The starting design is a 68-residue minibinder whose two helices lie against a WYL domain-containing protein from Eubacteriales. No binder here has been made or tested: structures and binding effects alike are computed.

Target: MAKSCNQKLKILYLLELLRERSQDEQMVSMQEIIDFLEEKGIQAERKSIYDDMDALRYYGLDIRYNRKRPGGYYLVTERQPENAAKPKVQEPEHDQTDTDKENRKRLKLLCERSVQSFVEQQLGRVVNVKEKDENYVILTVEQSVDARFFGWLVSMEKKVKLIKPKKVTGAFRDYLKGIVKEYKE

Starting design: NRSRWERFRRFFLDLRRDLERYFRRLYNRYKRRGDDRKAREALEEYRRLRRLLEREFESFFLYFFFYQ

In silico complex, binder last:
């Protein structure tokens, strides 16, 4: 039990505990972490827990230690890496502005009929629907092109494909190639 | 930074694989024994941890590519 795949999941249980305590604005001591992991069937030494915290910090989580009594670890609720200033992508004005309009583009999506209603609800600004065949439609949408949109496209897997304009499909392809390259090397 | 993204992606996918493998074996073991209660508990634990992992992946993905 102590040396099973459950040990490989230790960092997930640690993250869960830190997130849970952060929601309650509470800190967690090292002994509490050890006790929590033991409850999950994981025996862990302080060094391995420090290593997991360092890994989480490397990925952008801001885990700090409060030395005042009672001391403990806590996760700063704002997820920011060291170099994250205020995001440049802001909701600066309440009304649509030229800045917001500059990011919006008219896109064509090849969409399986099985997810058409879901996609229409999620994107909200479908300007045209064209039948392609028994299984697919082409949606024309007005949409901001940013990382959130690219992430959404990935979440739709093979059911939604961005087909136009070529500049945006090229950007998406380059985005994906960067991810794949990180993976192969 | 490509190296940092590569390490994160590897970390995430290894964890997802290990999470799925561990709980699939546990679930199947309990189902074979007829212990539906423990099988259900294993599935619930898997779902909770999978959701946590997916949330963290999405958050890091958006940060890394949105702020580049």
């Amino acid at each position: 039990m102590a040396k099973s795949c459950n040990q490989k999941l230790k960092i997930l249980y640690l993250l869960e505990l830190l997130r849970e305590r952060s929601q309650d604005e509470q800190m967690v001591s090292m002994q509490e972490i050890i006790d929590f992991l033991e409850e999950k069937g994981i025996q862990a030494e302080r060094k391995s827990i420090y290593d997991d915290m360092d890994a989480l910090r490397y990925y952008g989580l801001d885990i700090r230690y409060n030395r005042k009594r009672p001391g403990g670890y806590y996760l700063v609720t704002e997820r920011q890496p060291e170099n994250a200033a205020k995001p440049k992508v802001q909701e600066p004005e309440h009304d649509q502005t030229d800045t917001d309009k500059e990011n919006r583009k008219r896109l064509k999506l090849l969409c399986e009929r099985s997810v058409q209603s879901f996609v229409e609800q999620q994107l909200g600004r479908v300007v045209n629907v064209k039948e392609k065949d028994e299984n697919y439609v082409i949606l024309t949408v007005e949409q901001s092109v940013d990382a959130r949109f690219f992430g959404w496209l990935v979440s739709m897997e093979k059911k939604v494909k961005l087909i136009k304009p070529k500049k945006v499909t090229g950007a998406f392809r380059d985005y994906l190639k960067g991810i794949v390259k990180e993976y192969k090397e | 930074n490509r190296s940092r993204w590569e390490r994160f992606r590897r970390f995430f996918l290894d964890l997802r694989r290990d999470l799925e493998r561990y709980f699939r074996r546990l679930y199947n073991r309990y189902k074979r024994r007829g212990d539906d209660r423990k099988a259900r508990e294993a599935l619930e634990e898997y779902r909770r941890l999978r959701r946590l992992l997916e949330r963290e992946f999405e958050s890091f993905f958006l940060y890394f590519f949105f702020y580049q």

On the binder's first helix, R4, R7, F8 and F11 gather around target Y58 and Y59, while L15, L19 and Y22 follow the target helix bearing L9, I11 and L12. On the second, binder L49, L52 and L53 add nonpolar contact, and E45, R48 and E56 form salt bridges with target K40, E16 and R19, respectively. Swaps always refer to the binder, and each design is built from the best design so far.

How would you describe the impact of F11Y and L49F on binding?

Prediction: Negative, most likely. Binder F11 rests against target I11 and Y59, and binder L49 against target Y13. The variant cannot be placed reliably, so its new contacts are unknown. An added hydroxyl or a bulkier side chain may fit poorly here.

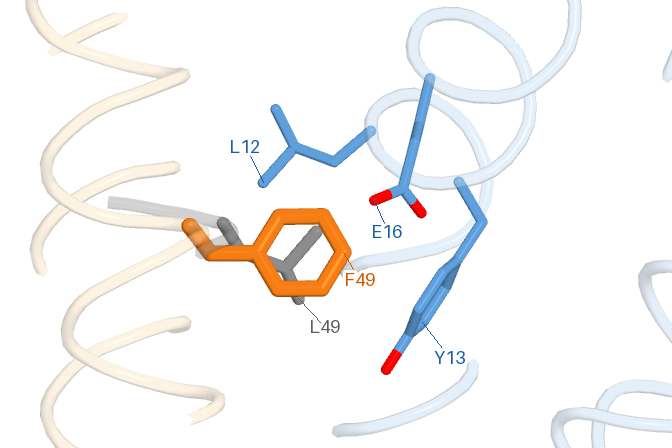
L49F, overlaid on the earlier pose, near target L12, Y13 and E16, with the old side chain gray, the new one orange and target residues blue. Dashes in these pictures mark polar contacts in a single prediction; the text goes by what most predictions agree on, which may be fewer bonds.

Is the R7W, Y67I variant a stronger or weaker binder than the best design so far?

Prediction: A weaker one. Binder R7 hydrogen-bonds to target Y58, while binder Y67 only grazes target P87. No dependable pose emerges, though tryptophan may be unable to reproduce that hydrogen bond.

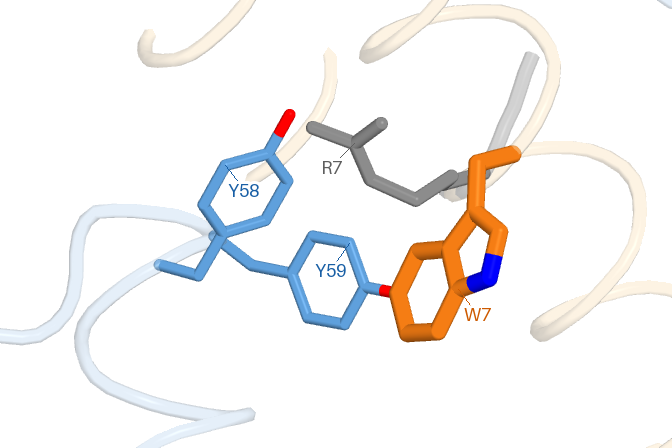
R7W, overlaid on the earlier pose, near target Y58 and Y59.

Does the F11Y, E45K variant retain, exceed or fall short of the binding of the best design so far?

Prediction: It falls short, again with an uncertain pose. Binder E45 hydrogen-bonds to target Y13 and pairs with target K40, which lysine would be expected to repel. Tyrosine at binder position 11 could also contribute.

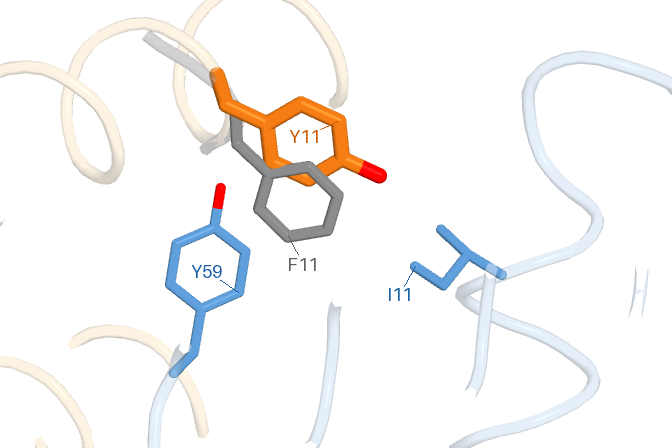
F11Y, overlaid on the earlier pose, near target I11 and Y59.

What do W5N, F11L and E45Y do to binding?

Prediction: They weaken it greatly, and the pose is unresolved. Binder W5 has no lasting target contact, but the other swaps remove the ring beside target I11 and Y59 and the charge facing target K40. Either loss could matter.

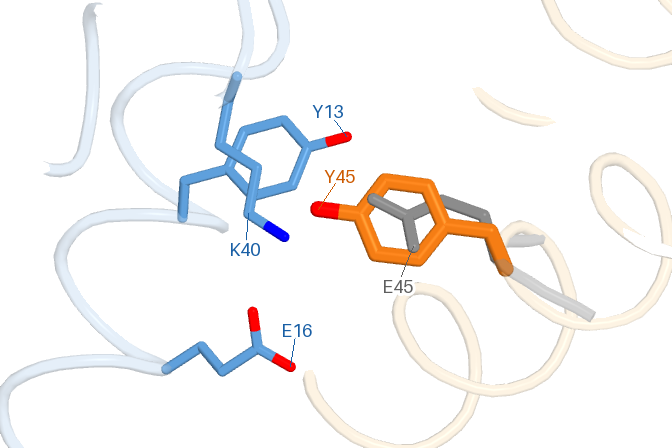
E45Y, overlaid on the earlier pose, near target Y13, E16 and K40.

Do R10N, E56R and S59K make a stronger binder or a weaker one?

Prediction: A weaker one, with no trustworthy pose. Binder R10 and S59 do not steadily engage the target, whereas E56 lies against target L15 and pairs with target R19. Turning that attraction into repulsion is a plausible cause. The starting design stays in the lead.

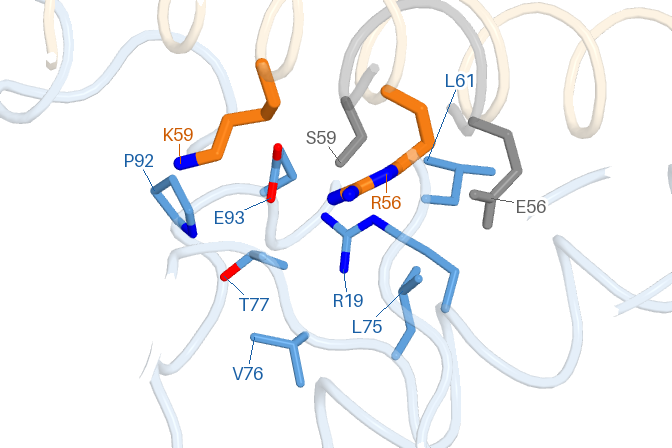
E56R and S59K with target R19, L61, L75, V76, T77, P92 and E93.

With R4K, L52F and S59R, does binding hold, rise or fall?

Prediction: It rises, and these swaps carry forward. Binder F52 keeps the leucine's contacts with target L12, L15 and E16 and also reaches R19, suggesting that a ring covers this patch better. Binder K4 preserves the hydrogen bond to target Y58's backbone, while binder R59 settles against target R19 despite their like charges. The pose shifts, bringing binder F60 onto target L61, so no single swap can claim the gain.

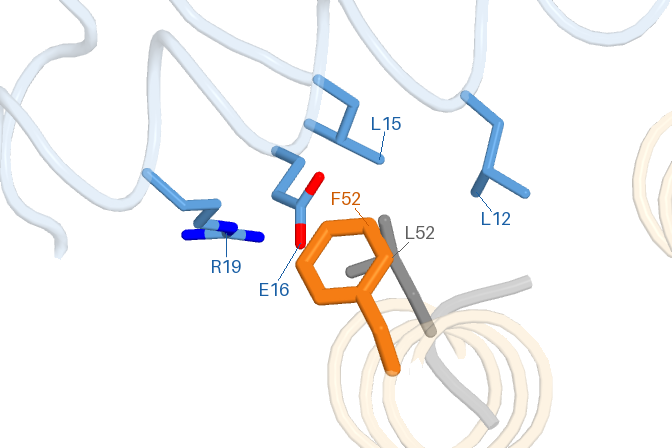
L52F among target L12, L15, E16 and R19.

How do F8Y, Y63P and F66Y affect binding?

Prediction: Negatively, most likely. Binder Y8 still meets target Y59 and adds G60, and binder P63 finds target F118. However, binder position 66 trades target G151, W152 and S155 for a faint brush with K159, and binder L15 and F60 leave target L12 and L61. Proline may also distort the second helix.

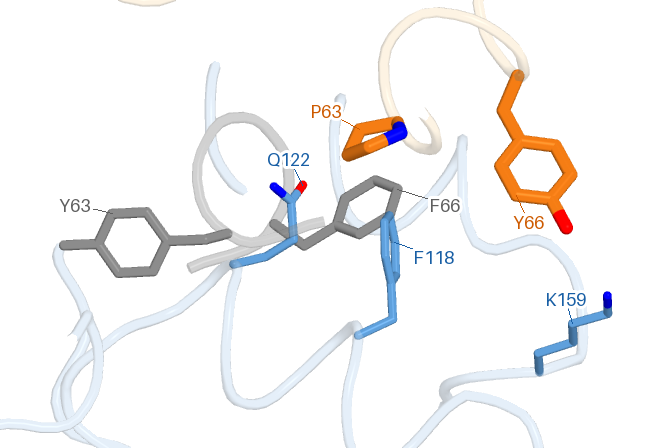
F66Y and Y63P near target F118, Q122 and K159, with the old binder overlaid on the new pose.

Is the design with R10I, F61V and Q68M stronger or weaker than the best so far?

Prediction: Weaker. None of these binder positions holds the target steadily beforehand, and afterward V61 merely skims target G151. Binder F60 loses target L61 as the pose moves, but the swapped residues' own contacts do not explain the result.

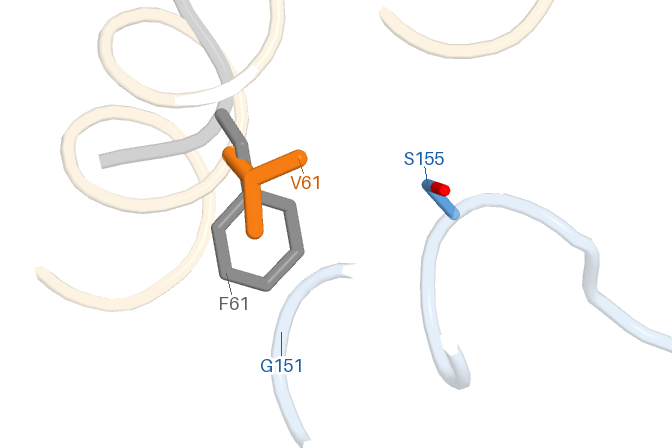
F61V near target G151 and S155, with the old binder overlaid on the new pose.

Does the R7E, L15F, Y67N variant match, exceed or fall short of the best design so far?

Prediction: It falls short. Binder E7 still hydrogen-bonds to target Y58, and N67 gives up only a marginal contact. Binder F15 reaches target K8 as well as L12, but neighboring F11 comes away from target I11 and Y59. The larger side chain may push it out of place.

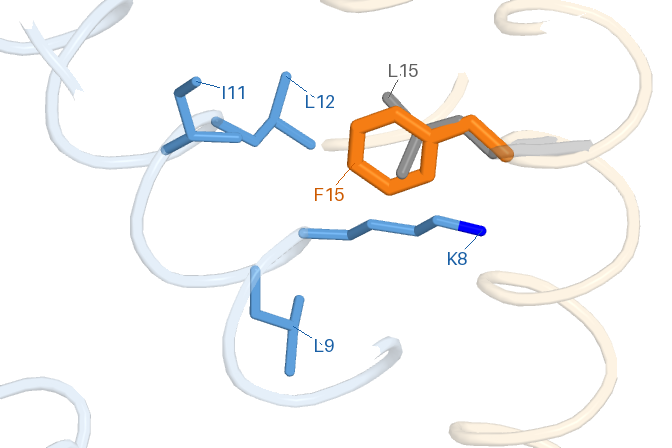
L15F near target K8, L9, I11 and L12, with the old binder overlaid on the new pose.

What is the impact of F11H and L15A on binding?

Prediction: Strongly negative. Binder H11 gains a hydrogen bond to target Y59 but loses I11. Binder A15 no longer reaches target L12, and binder L49 and F52 let go of it too. A new hydrogen bond apparently cannot repay so much lost nonpolar contact.

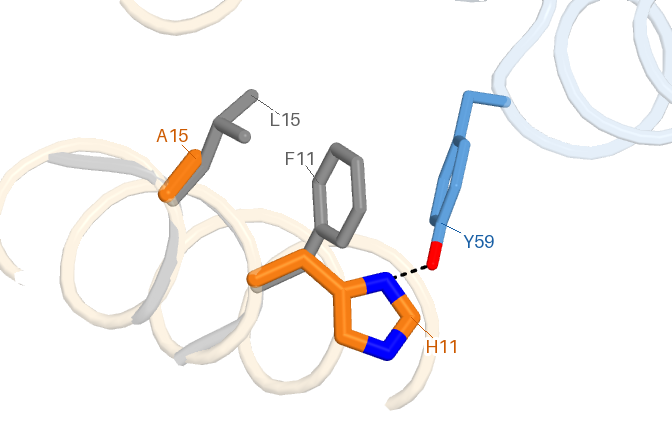
F11H and L15A with target Y59, the old binder overlaid on the new pose.

Which describes the R7E, R21E variant: a stronger binder or a weaker one?

Prediction: A stronger binder, and the new best so far. Binder E7 hydrogen-bonds to and lies against target Y58, just as arginine does, and position 21 has no steady partner before or after. The contacts leave the gain unexplained, though less positive charge may suit a site bearing target K8, R19 and K40. The result also suggests that R7E is not what spoils the design containing L15F.

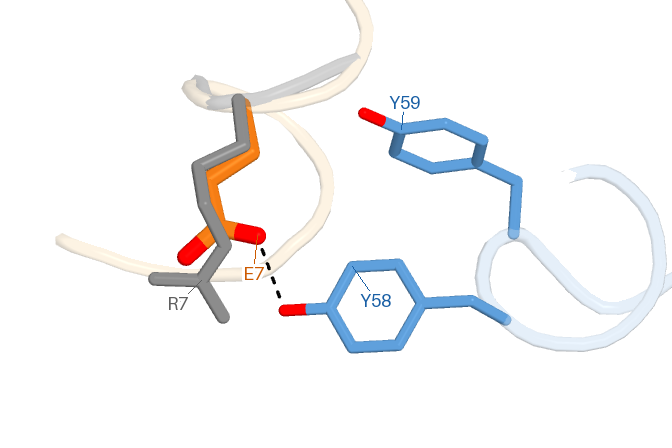
R7E near target Y58 and Y59, with the old binder overlaid on the new pose.

Do L15Y, E21R and Y67N preserve, improve or reduce binding?

Prediction: They reduce it sharply. Binder Y15 hydrogen-bonds to target K8's backbone but abandons L12, which the leucine covers. Binder R21 restores a positive charge without finding a partner, and N67 drops a faint contact with target Q80. Uncovering target L12 may again be costly.

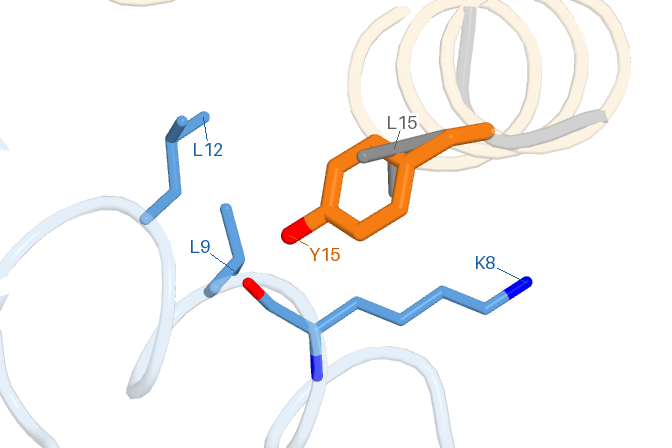
L15Y near target K8, L9 and L12, with the old binder overlaid on the new pose.

How would you describe the effect of D18A and L62M?

Prediction: Positive, most likely, and both are kept. Binder A18 gives up aspartate's salt bridge with target K8 and nestles against target C5 and K8. Binder position 62 has no steady contact either way. In the shifted pose, binder L15, E21 and L53 gain target I11, C5 and L12, respectively, although binder E45 packs less against target Y13. The small alanine may let the helices sit closer.

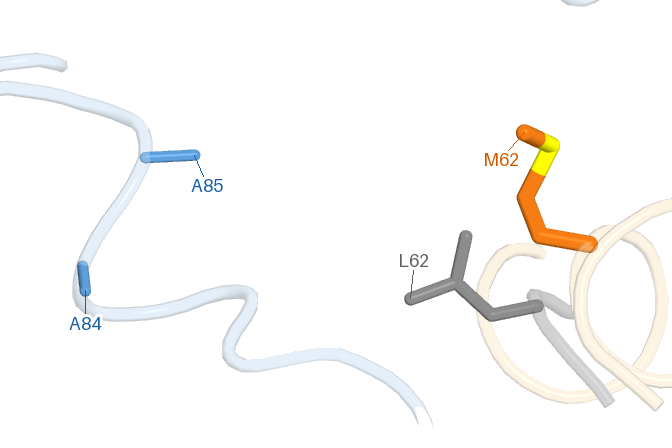
L62M near target A84 and A85.

Do F8L, F57K and Y63N give a stronger or weaker binder?

Prediction: A stronger one, which becomes the best design so far. Binder L8 keeps the contact with target Y59, K57 stays clear of the target, and N63 exchanges target R79 for a light touch on G60. Binder E7 now lies against target Y59 and makes a backbone hydrogen bond to it, and binder F60 reaches target L15. These gains may outweigh the lost pairings of binder D14 with target K8 and binder A18 with target C5.

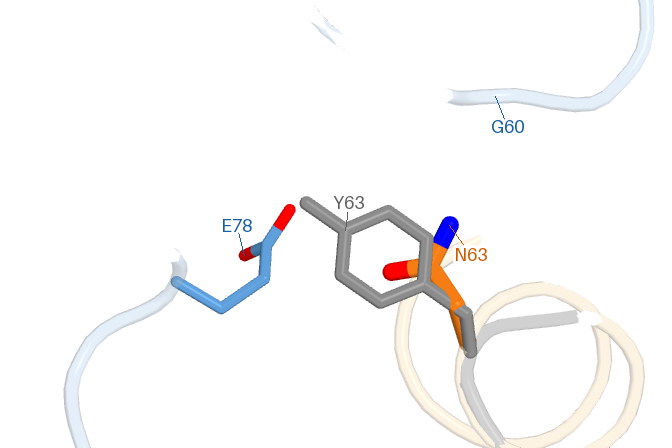
Y63N near target G60 and E78, with the old binder overlaid on the new pose.

Does the F23L, F52Y, R59E variant retain, surpass or fall short of the best binding so far?

Prediction: It falls short. Binder L23 loses the phenylalanine's contact with target L9. Binder Y52 gains target L12 and a hydrogen bond to E16's backbone, but leaves target L15 and R19. Binder E59 hardly meets target R19, so the promising charge reversal yields no salt bridge. Lost packing plausibly dominates.

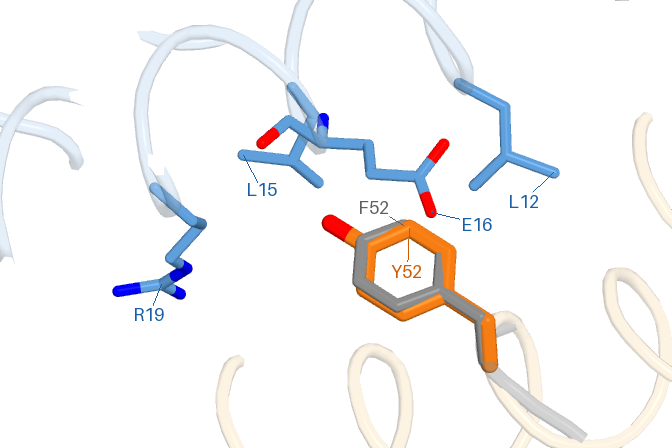
F52Y near target L12, L15, E16 and R19, with the old binder overlaid on the new pose.

What impact do L8F, R9F and E45R have on binding?

Prediction: A negative one, most likely. Binder F8 still meets target Y59, and F9 only grazes target Y175. Binder R45 forfeits glutamate's hydrogen bond to target Y13 and its salt bridge with K40. Binder K4 also leaves target Y58, and binder E7 no longer rests on target Y59, so both ends of the site appear to loosen.

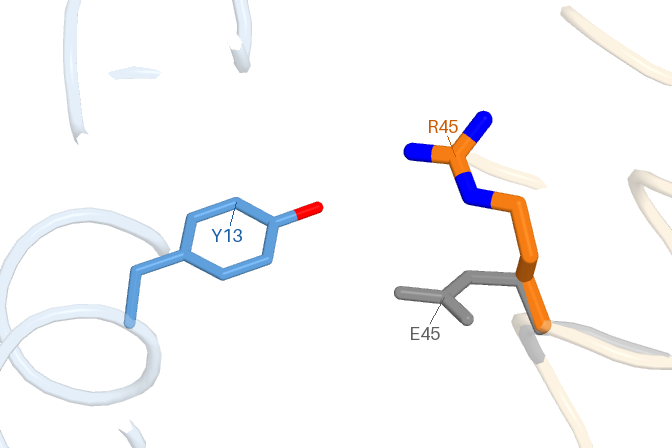
E45R near target Y13, with the old binder overlaid on the new pose.

The best design overall carries R4K, R7E, F8L, D18A, R21E, L52F, F57K, S59R, L62M and Y63N. It is predicted to bind far better than the start, with a confidently modelled interface.

Final design: NRSKWEELRRFFLDLRRALEEYFRRLYNRYKRRGDDRKAREALEEYRRLRRFLEREKERFFMNFFFYQ

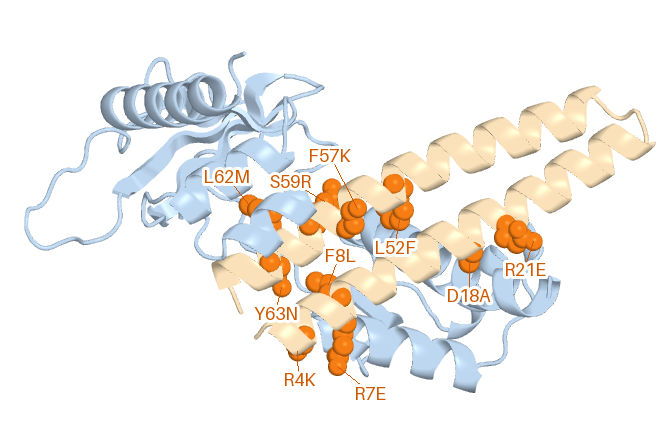
The whole final complex, with the target pale blue, the binder pale orange and side chains that differ from the start as orange spheres.

For this target, the predictions favor a nonpolar core with polar anchors at its edges. In the core, keep binder F11 against target I11 and Y59, with a medium-sized leucine at binder position 15. Binder L19 and L53 cover target L12, binder Y22 and F23 cover target L9, and the binder's rings at 52 and 60 flank target L15. Leucine at binder position 8 and a small residue at 18 are compatible with this fit.

At the edges, the predictions favor hydrogen bonds from binder positions 4 and 7 to target Y58, glutamates at binder 45 and 56 facing target K40 and R19, and binder R48 paired with target E16.

They disfavor positive charge at binder 45 or 56, replacing binder F11, changing the size of binder L15, and trading core packing for an extra hydrogen bond. Since every design combines swaps, these preferences are inferences from the overall pattern.